Minibinder replacements against a Sphingomonadaceae peptidase

The target is a peptidase from Sphingomonadaceae, possibly a single domain of it.

Target sequence: MKSVNPVIAAGLGAFATPLIAATPVSASDETVETSYFEGRWAFAEETCDRPTNWTFDAGGNFQSQDLTGSWQWTEGRLELNLVDQALDEETGEAGGRFQMEGPVQIAGDDQFSFIIEPDSYILKRC

Starting binder sequence: NLSVEELKKMTPFGLFVELPRAIRKLKFYLREVEDKGSISDEDKRKIISALERVIDILEVMEEKR

All structures and outcomes here are predictions from a structural model, plausible but untested by experiment.

1. F13D/L19V. Binder Phe13 sits in helix 2 against target Phe43, Trp54, Leu67, Met100 and Tyr121, while binder Leu19 has no consistent target contact. The result is a large predicted loss against the starting design. The mutant cannot be placed reliably on the target, probably because a short, charged side chain suits this hydrophobic cluster poorly, though L19V may contribute.

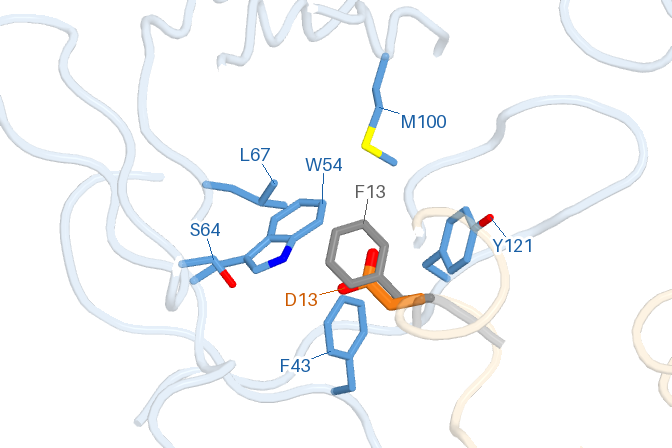
F13D overlaid on the earlier pose, with the old side chain gray, the new one orange, and target Phe43, Trp54, Leu67, Met100 and Tyr121 blue. Only one of the repeated predictions is pictured each time, with dashes for its possible hydrogen bonds; the text follows the consensus of the predictions, so the two can differ.

2. K25R/S40D. Binder Lys25, in helix 2, forms salt bridges with target Asp88 and Glu90; the binder's loop residue Ser40 has no regular partner. The pair is predicted to improve binding and becomes the best design so far. In a shifted pose, Arg25 keeps both bridges and also rests against Glu90. Its broad guanidinium group is a plausible cause, since Asp40 makes no lasting contact.

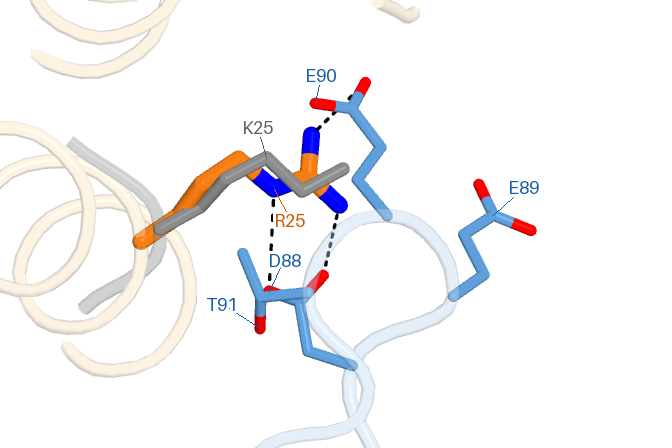
K25R beside target Asp88, Glu89, Glu90 and Thr91.

3. F13Y/E34L. Binder Phe13 occupies the hydrophobic cluster, and Glu34, farther along its helix, is outside the interface. Predicted binding is about unchanged, and neither replacement is kept. The binder shifts, with Tyr13 touching target Phe43, Thr52, Ser64, Gln65 and Leu67 and hydrogen bonding to the Asp66 backbone. Binder Phe16 picks up target Trp54 and Leu67, so new contacts may offset those given up.

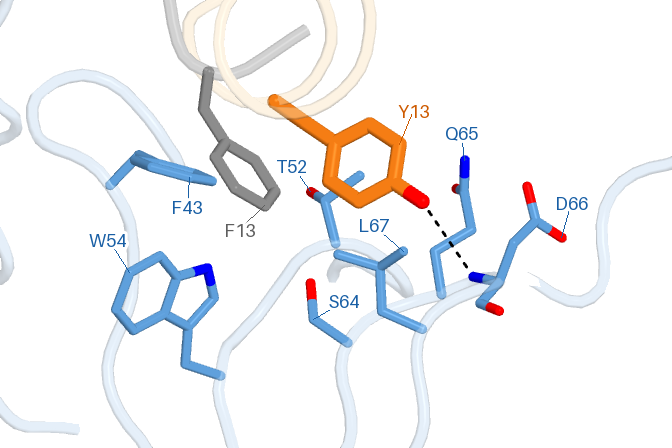
F13Y among target Phe43, Thr52, Trp54, Ser64, Gln65, Asp66 and Leu67.

4. Y29N/R65K. Binder Tyr29, in helix 2, hydrogen bonds to target Glu90 and leans on Thr91; the binder's terminal Arg65 lies against target Pro118. This mutant gives a predicted loss. The pose moves, Asn29 retains only the hydrogen bond, and Lys65 has no stable contact. Reduced packing at either position could be responsible.

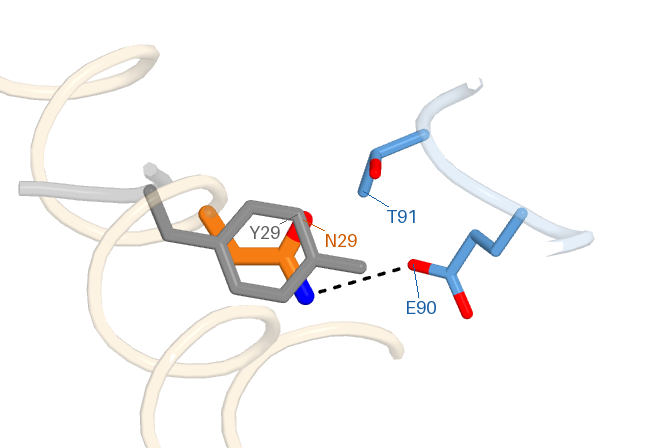
Y29N with target Glu90 and Thr91.

5. N1S/Y29F. Binder Asn1 only grazes target Glu90, whereas binder Tyr29 hydrogen bonds to it and touches target Thr91. The replacements are predicted to impair binding. Ser1 loses its contact, and Phe29 keeps the packing but lacks the hydroxyl for the bond. Together with mutant 4, this suggests that position 29 benefits from both ring and hydroxyl, although neither mutant changes it alone.

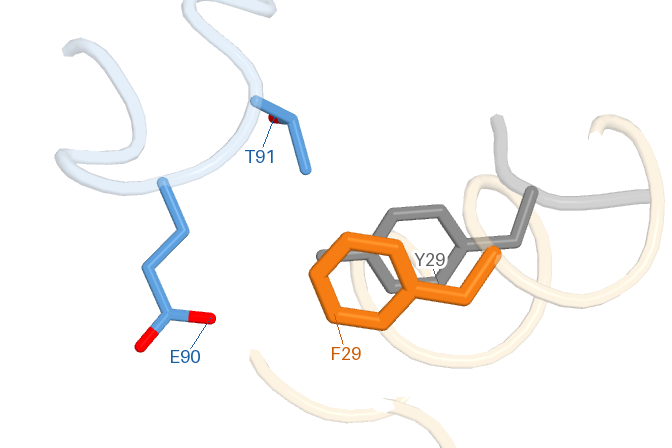
Y29F with target Glu90 and Thr91.

6. R21N/K27L. Midway along binder helix 2, Arg21 forms a salt bridge with target Asp84, while binder Lys27 has no regular partner. A large predicted loss follows, and no dependable binding pose emerges. Asparagine is short and neutral, so removal of the salt bridge is the likelier cause.

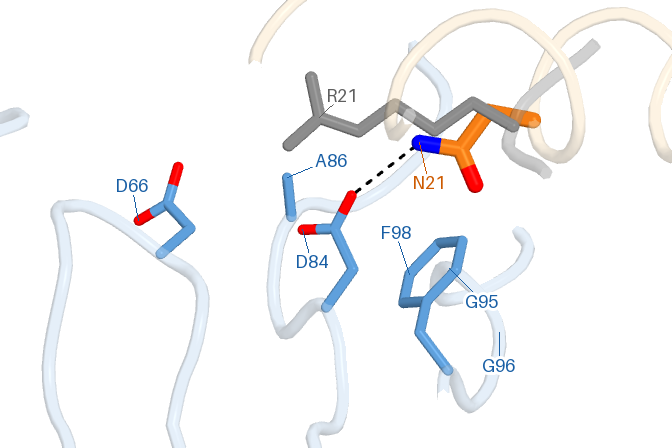
R21N near target Asp66, Asp84 and Phe98.

7. R25G/E34D. Binder Arg25 bridges target Asp88 and Glu90, and binder Glu34 is outside the interface. Binding is predicted to suffer greatly. Neither new residue holds a contact with the target. Glycine removes a positive charge facing an acidic loop and also tends to destabilize helices; both effects may matter.

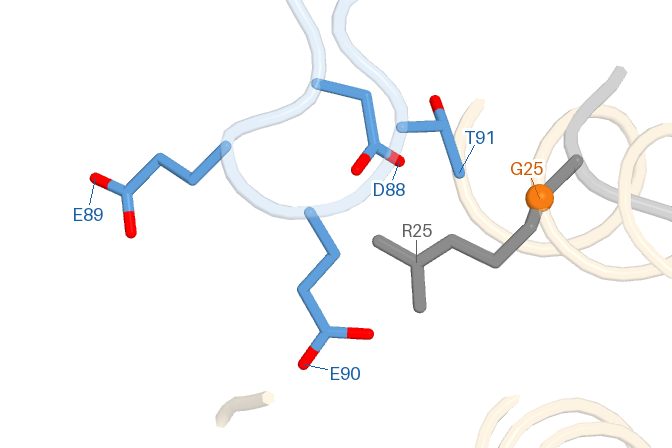
R25G beside the target loop from Asp88 to Thr91.

8. F16W/F28R. In binder helix 2, Phe16 rests on target Phe98 and Met100, and Phe28 on target Thr91 and Glu93. The mutant shows a large predicted loss. Trp16 keeps the same partners in a shifted pose, while Arg28 bridges target Asp88 and Glu90. Binder Arg25 loses Glu90 and binder Tyr29 loses Thr91. The new arginine may compete for acids already engaged, and the bulkier tryptophan may add strain.

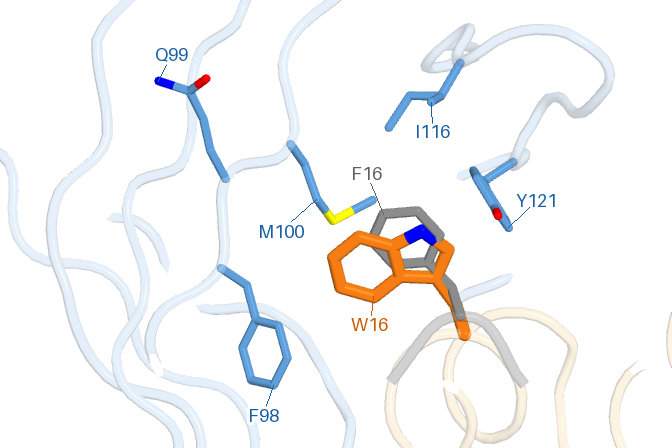
F16W against target Phe98, Met100, Ile116 and Tyr121.

9. P12L/F28H. Binder Pro12, at the start of helix 2, brushes target Glu45 and Tyr121; binder Phe28 lies on target Thr91 and Glu93. The outcome is a predicted gain, and both replacements join the best design so far. Leu12 settles against target Asp119 and Tyr121, and His28 preserves the old packing while adding a hydrogen bond to Glu93. Binder Arg21 also gains a bridge to target Asp66. Either leucine's longer reach or histidine's polar ring could explain the gain.

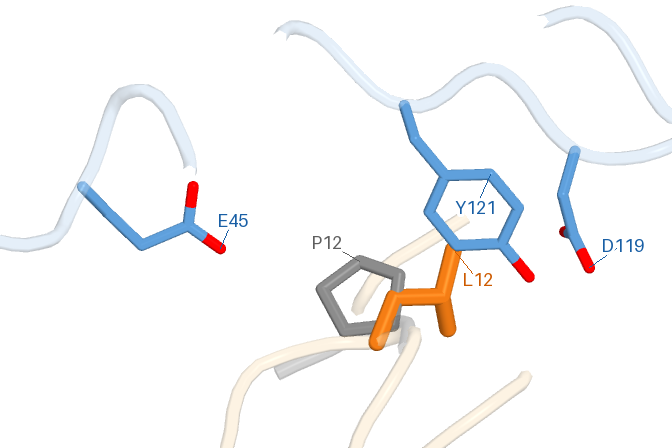
P12L beside target Glu45, Asp119 and Tyr121.

10. R21Y/H28R. Binder Arg21 pairs with target Asp66 and Asp84, and binder His28 engages target Thr91 and Glu93. These replacements are predicted to impair binding severely. The pose shifts, and Tyr21 hydrogen bonds to Asp84 but cannot form salt bridges. Arg28 again takes target Asp88 and Glu90, while binder Arg25 loses its Asp88 bridge. Lost charge at 21 and competition between arginines are both plausible causes.

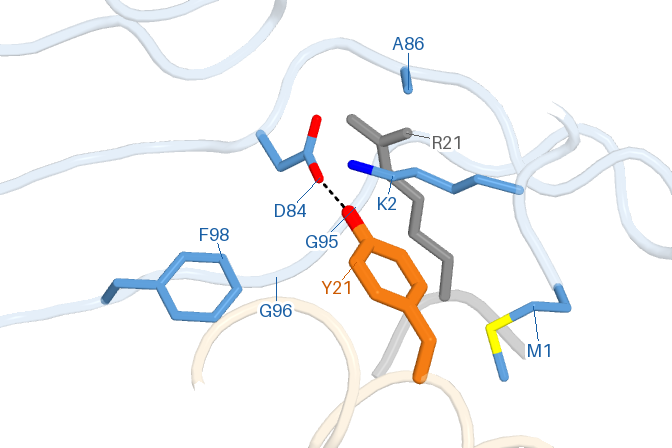
R21Y near target Asp84, Ala86, Gly95 and Phe98.

11. L12E/R25D. Binder Leu12 touches target Asp119 and Tyr121, and binder Arg25 pairs with target Asp88 and Glu90. The predicted loss is large, leaving the binder without a reliable placement. Each replacement puts a negative charge where the target is already acidic, so repulsion is likely.

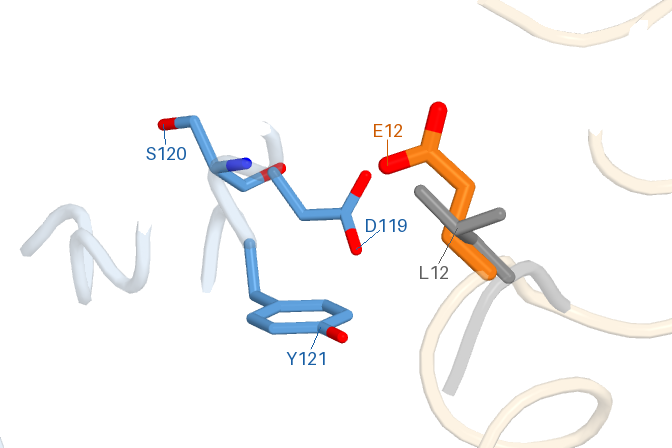
L12E overlaid on the earlier pose, by target Asp119, Ser120 and Tyr121.

12. R21K/R25K. These binder arginines bridge target Asp66 and Asp84, and target Asp88 and Glu90, respectively. There is a predicted loss even though charge is conserved. Lys21 retains only Asp84; Lys25 keeps both bridges but packs against target Thr91 instead of Glu90. Arginine's wider head seems better at spanning these acids, in agreement with mutant 2.

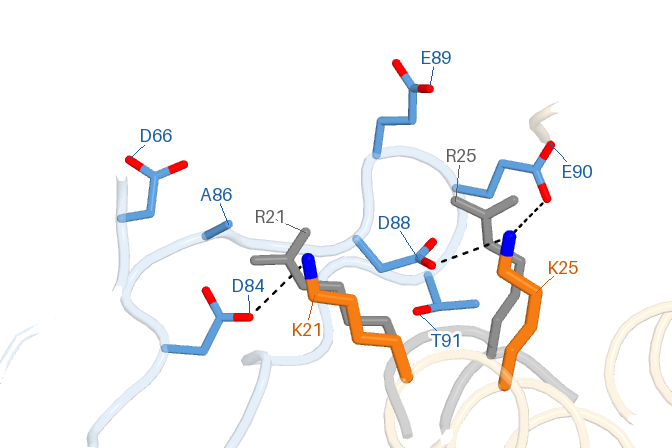
R21K/R25K with target Asp66, Asp84, Asp88, Glu90 and Thr91.

13. R24Q/R65I. Binder Arg24, in helix 2, lies against target Glu93 and Gly95. Binder Arg65 touches target Pro118 and bridges Asp119. Predicted binding drops sharply, and the pose becomes uncertain. Removing two positive charges probably weakens attraction to this acidic surface, but their shares cannot be separated.

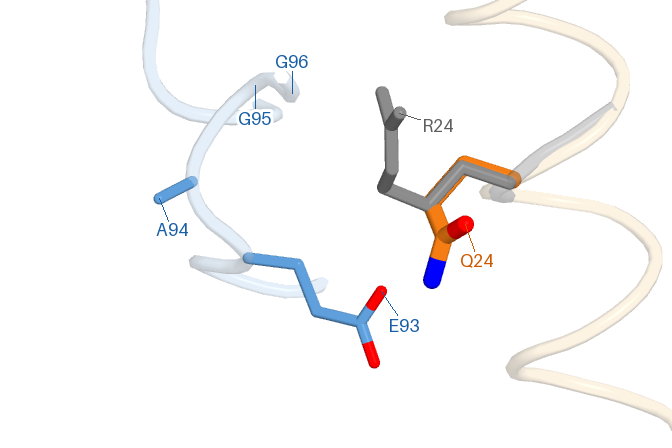
R24Q overlaid on the earlier pose, by target Glu93 through Gly96.

14. F13Y/F16Y. Binder Phe13 fills the cluster around target Trp54, and binder Phe16 covers target Phe98 and Met100. The prediction is essentially neutral, so the best design so far stands. Tyr13 hydrogen bonds to target Trp54 and Ser64 while keeping most of its packing, and Tyr16 additionally reaches target Ile116. Both sites appear to tolerate a hydroxyl on the ring.

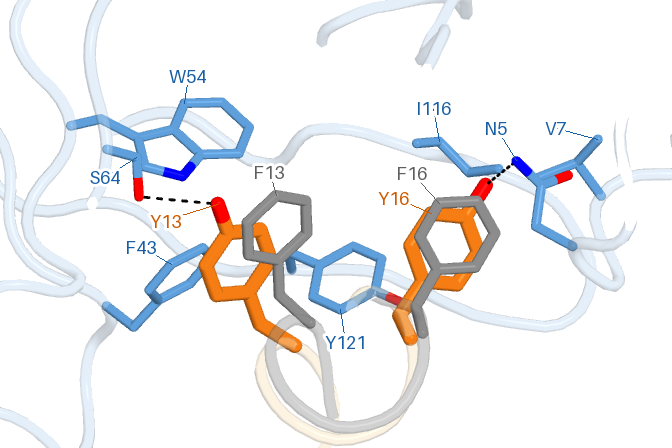
F13Y/F16Y among target Phe43, Trp54, Ser64, Ile116 and Tyr121.

15. R24Y/R65H. Binder Arg24 contacts target Glu93 and Gly95, and binder Arg65 contacts target Pro118 and Asp119. The pair brings a large predicted loss, with no trustworthy pose. As in mutant 13, giving up both arginines probably costs electrostatic attraction.

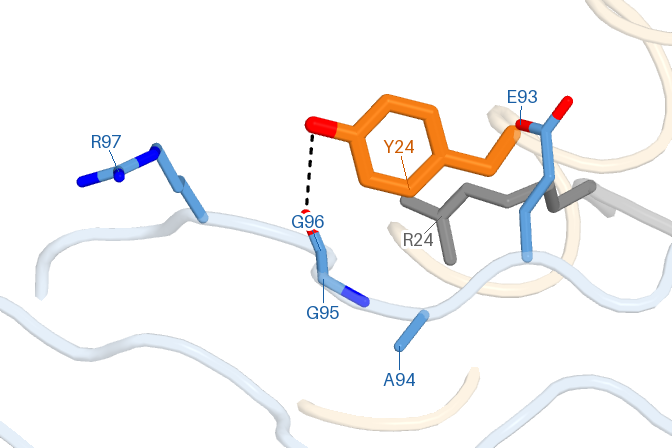
R24Y near target Glu93 through Arg97.

16. R24Y/H28N. Binder Arg24 and His28 share target Glu93, and also touch target Gly95 and Thr91, respectively. The mutant is predicted to impair binding. Tyr24 meets target Leu87, Glu90 and Thr91, Asn28 disengages, and binder Arg25 and Tyr29 lose some of their loop contacts. Tyrosine may be displacing its neighbors. The loss is milder than in mutant 15, hinting that binder Arg65 matters.

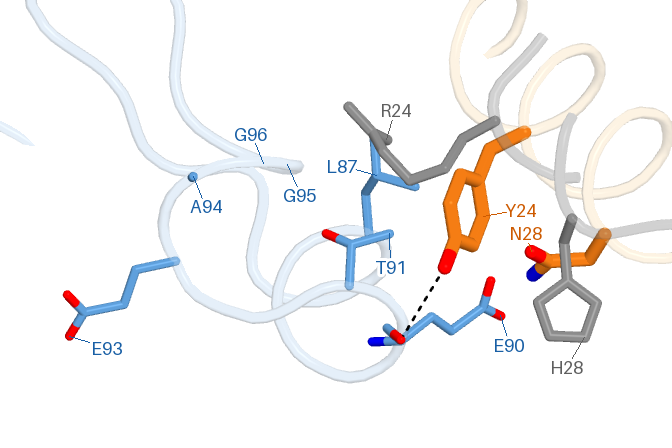
R24Y/H28N with target Leu87, Glu90, Thr91, Glu93 and Gly95.

17. F13H/R24K. Binder Phe13 sits in the hydrophobic cluster, and binder Arg24 lies along target Glu93 and Gly95. A predicted loss results. His13 touches only target Phe43, while Lys24 gains a salt bridge to Glu93. The smaller, more polar ring probably fills the cluster poorly, though the lysine may share the blame.

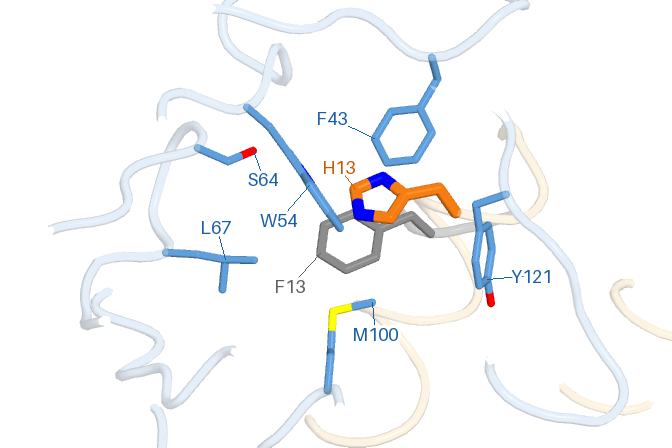
F13H among target Phe43, Trp54, Leu67, Met100 and Tyr121.

18. N1S/P20L. Neither the binder's terminal Asn1 nor its Pro20, within helix 2, has a persistent target contact. The pair yields a predicted gain and is carried forward. Ser1 just brushes target Glu89, and Leu20 packs against target Phe98. Leucine is the likelier contributor, since it extends the hydrophobic contact and suits a helix better than proline, but it is not tested alone.

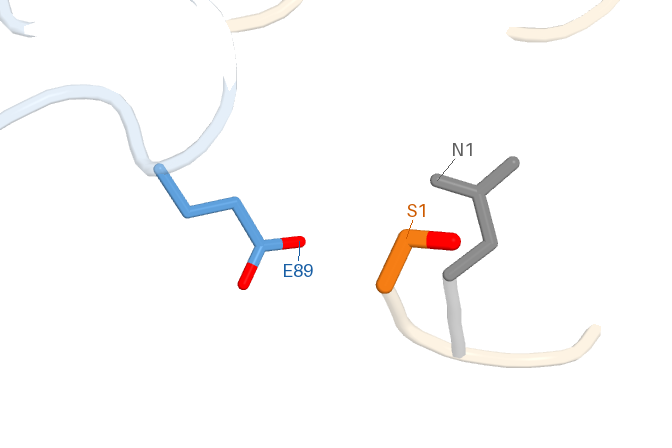
N1S beside target Glu89.

19. G14E/E52K. Binder Gly14, in helix 2, and Glu52, in helix 3, have no regular target partners. The replacements are predicted to impair binding. Glu14 touches target Thr52 but lies close to target Glu46, while Lys52 stays uninvolved. Binder Leu12 loses target Asp119, and binder Phe16 loses target Met100. Repulsion or added bulk at position 14 may disturb the nearby packing.

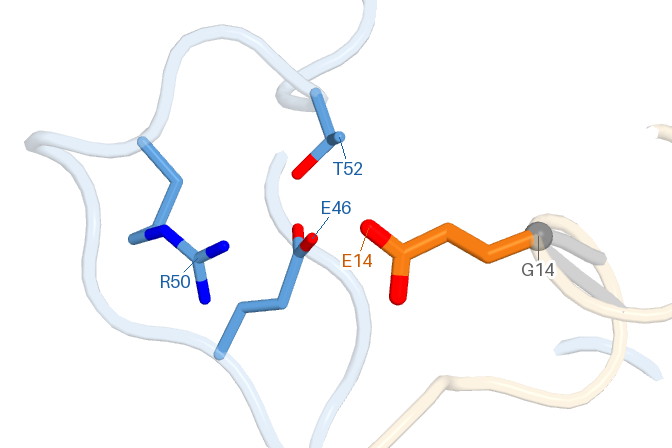
G14E, with the old binder overlaid on the new pose, near target Glu46, Arg50 and Thr52.

The overall best is mutant 18, which carries N1S/P12L/P20L/K25R/F28H/S40D. It shows a large predicted gain over the starting design, with a confidently modelled interface.

Final binder sequence: SLSVEELKKMTLFGLFVELLRAIRRLKHYLREVEDKGSIDDEDKRKIISALERVIDILEVMEEKR

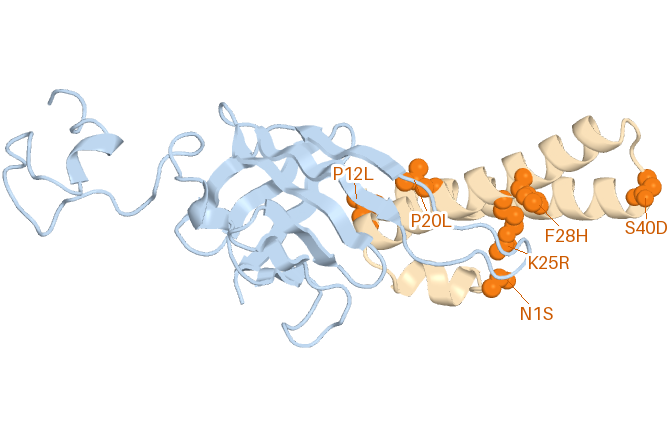
The final complex, with the target pale blue, the binder pale orange, and side chains that differ from the start as orange spheres.

For this target, the predictions favor a binder helix with a hydrophobic stretch followed by a basic one. The first needs an aromatic ring at binder position 13, phenylalanine or about equally tyrosine, in the cluster around target Phe43 and Trp54. Binder Leu12, Phe16, Val17 and Leu20 extend that packing across target Tyr121, Met100, Leu67 and Phe98.

The basic stretch favors arginine at binder position 21 for target Asp66 and Asp84, and at 25 for target Asp88 and Glu90. Binder Arg24 and the terminal Arg65 also appear worth keeping. At binder positions 28 and 29, histidine and tyrosine supply rings that both pack and hydrogen bond against the acidic loop.

The predictions disfavor acids at binder positions 12, 13, 14 and 25, neutral replacements for the interface arginines, and an extra arginine at 28. Because every mutant combines two replacements, these preferences for single positions remain inferences.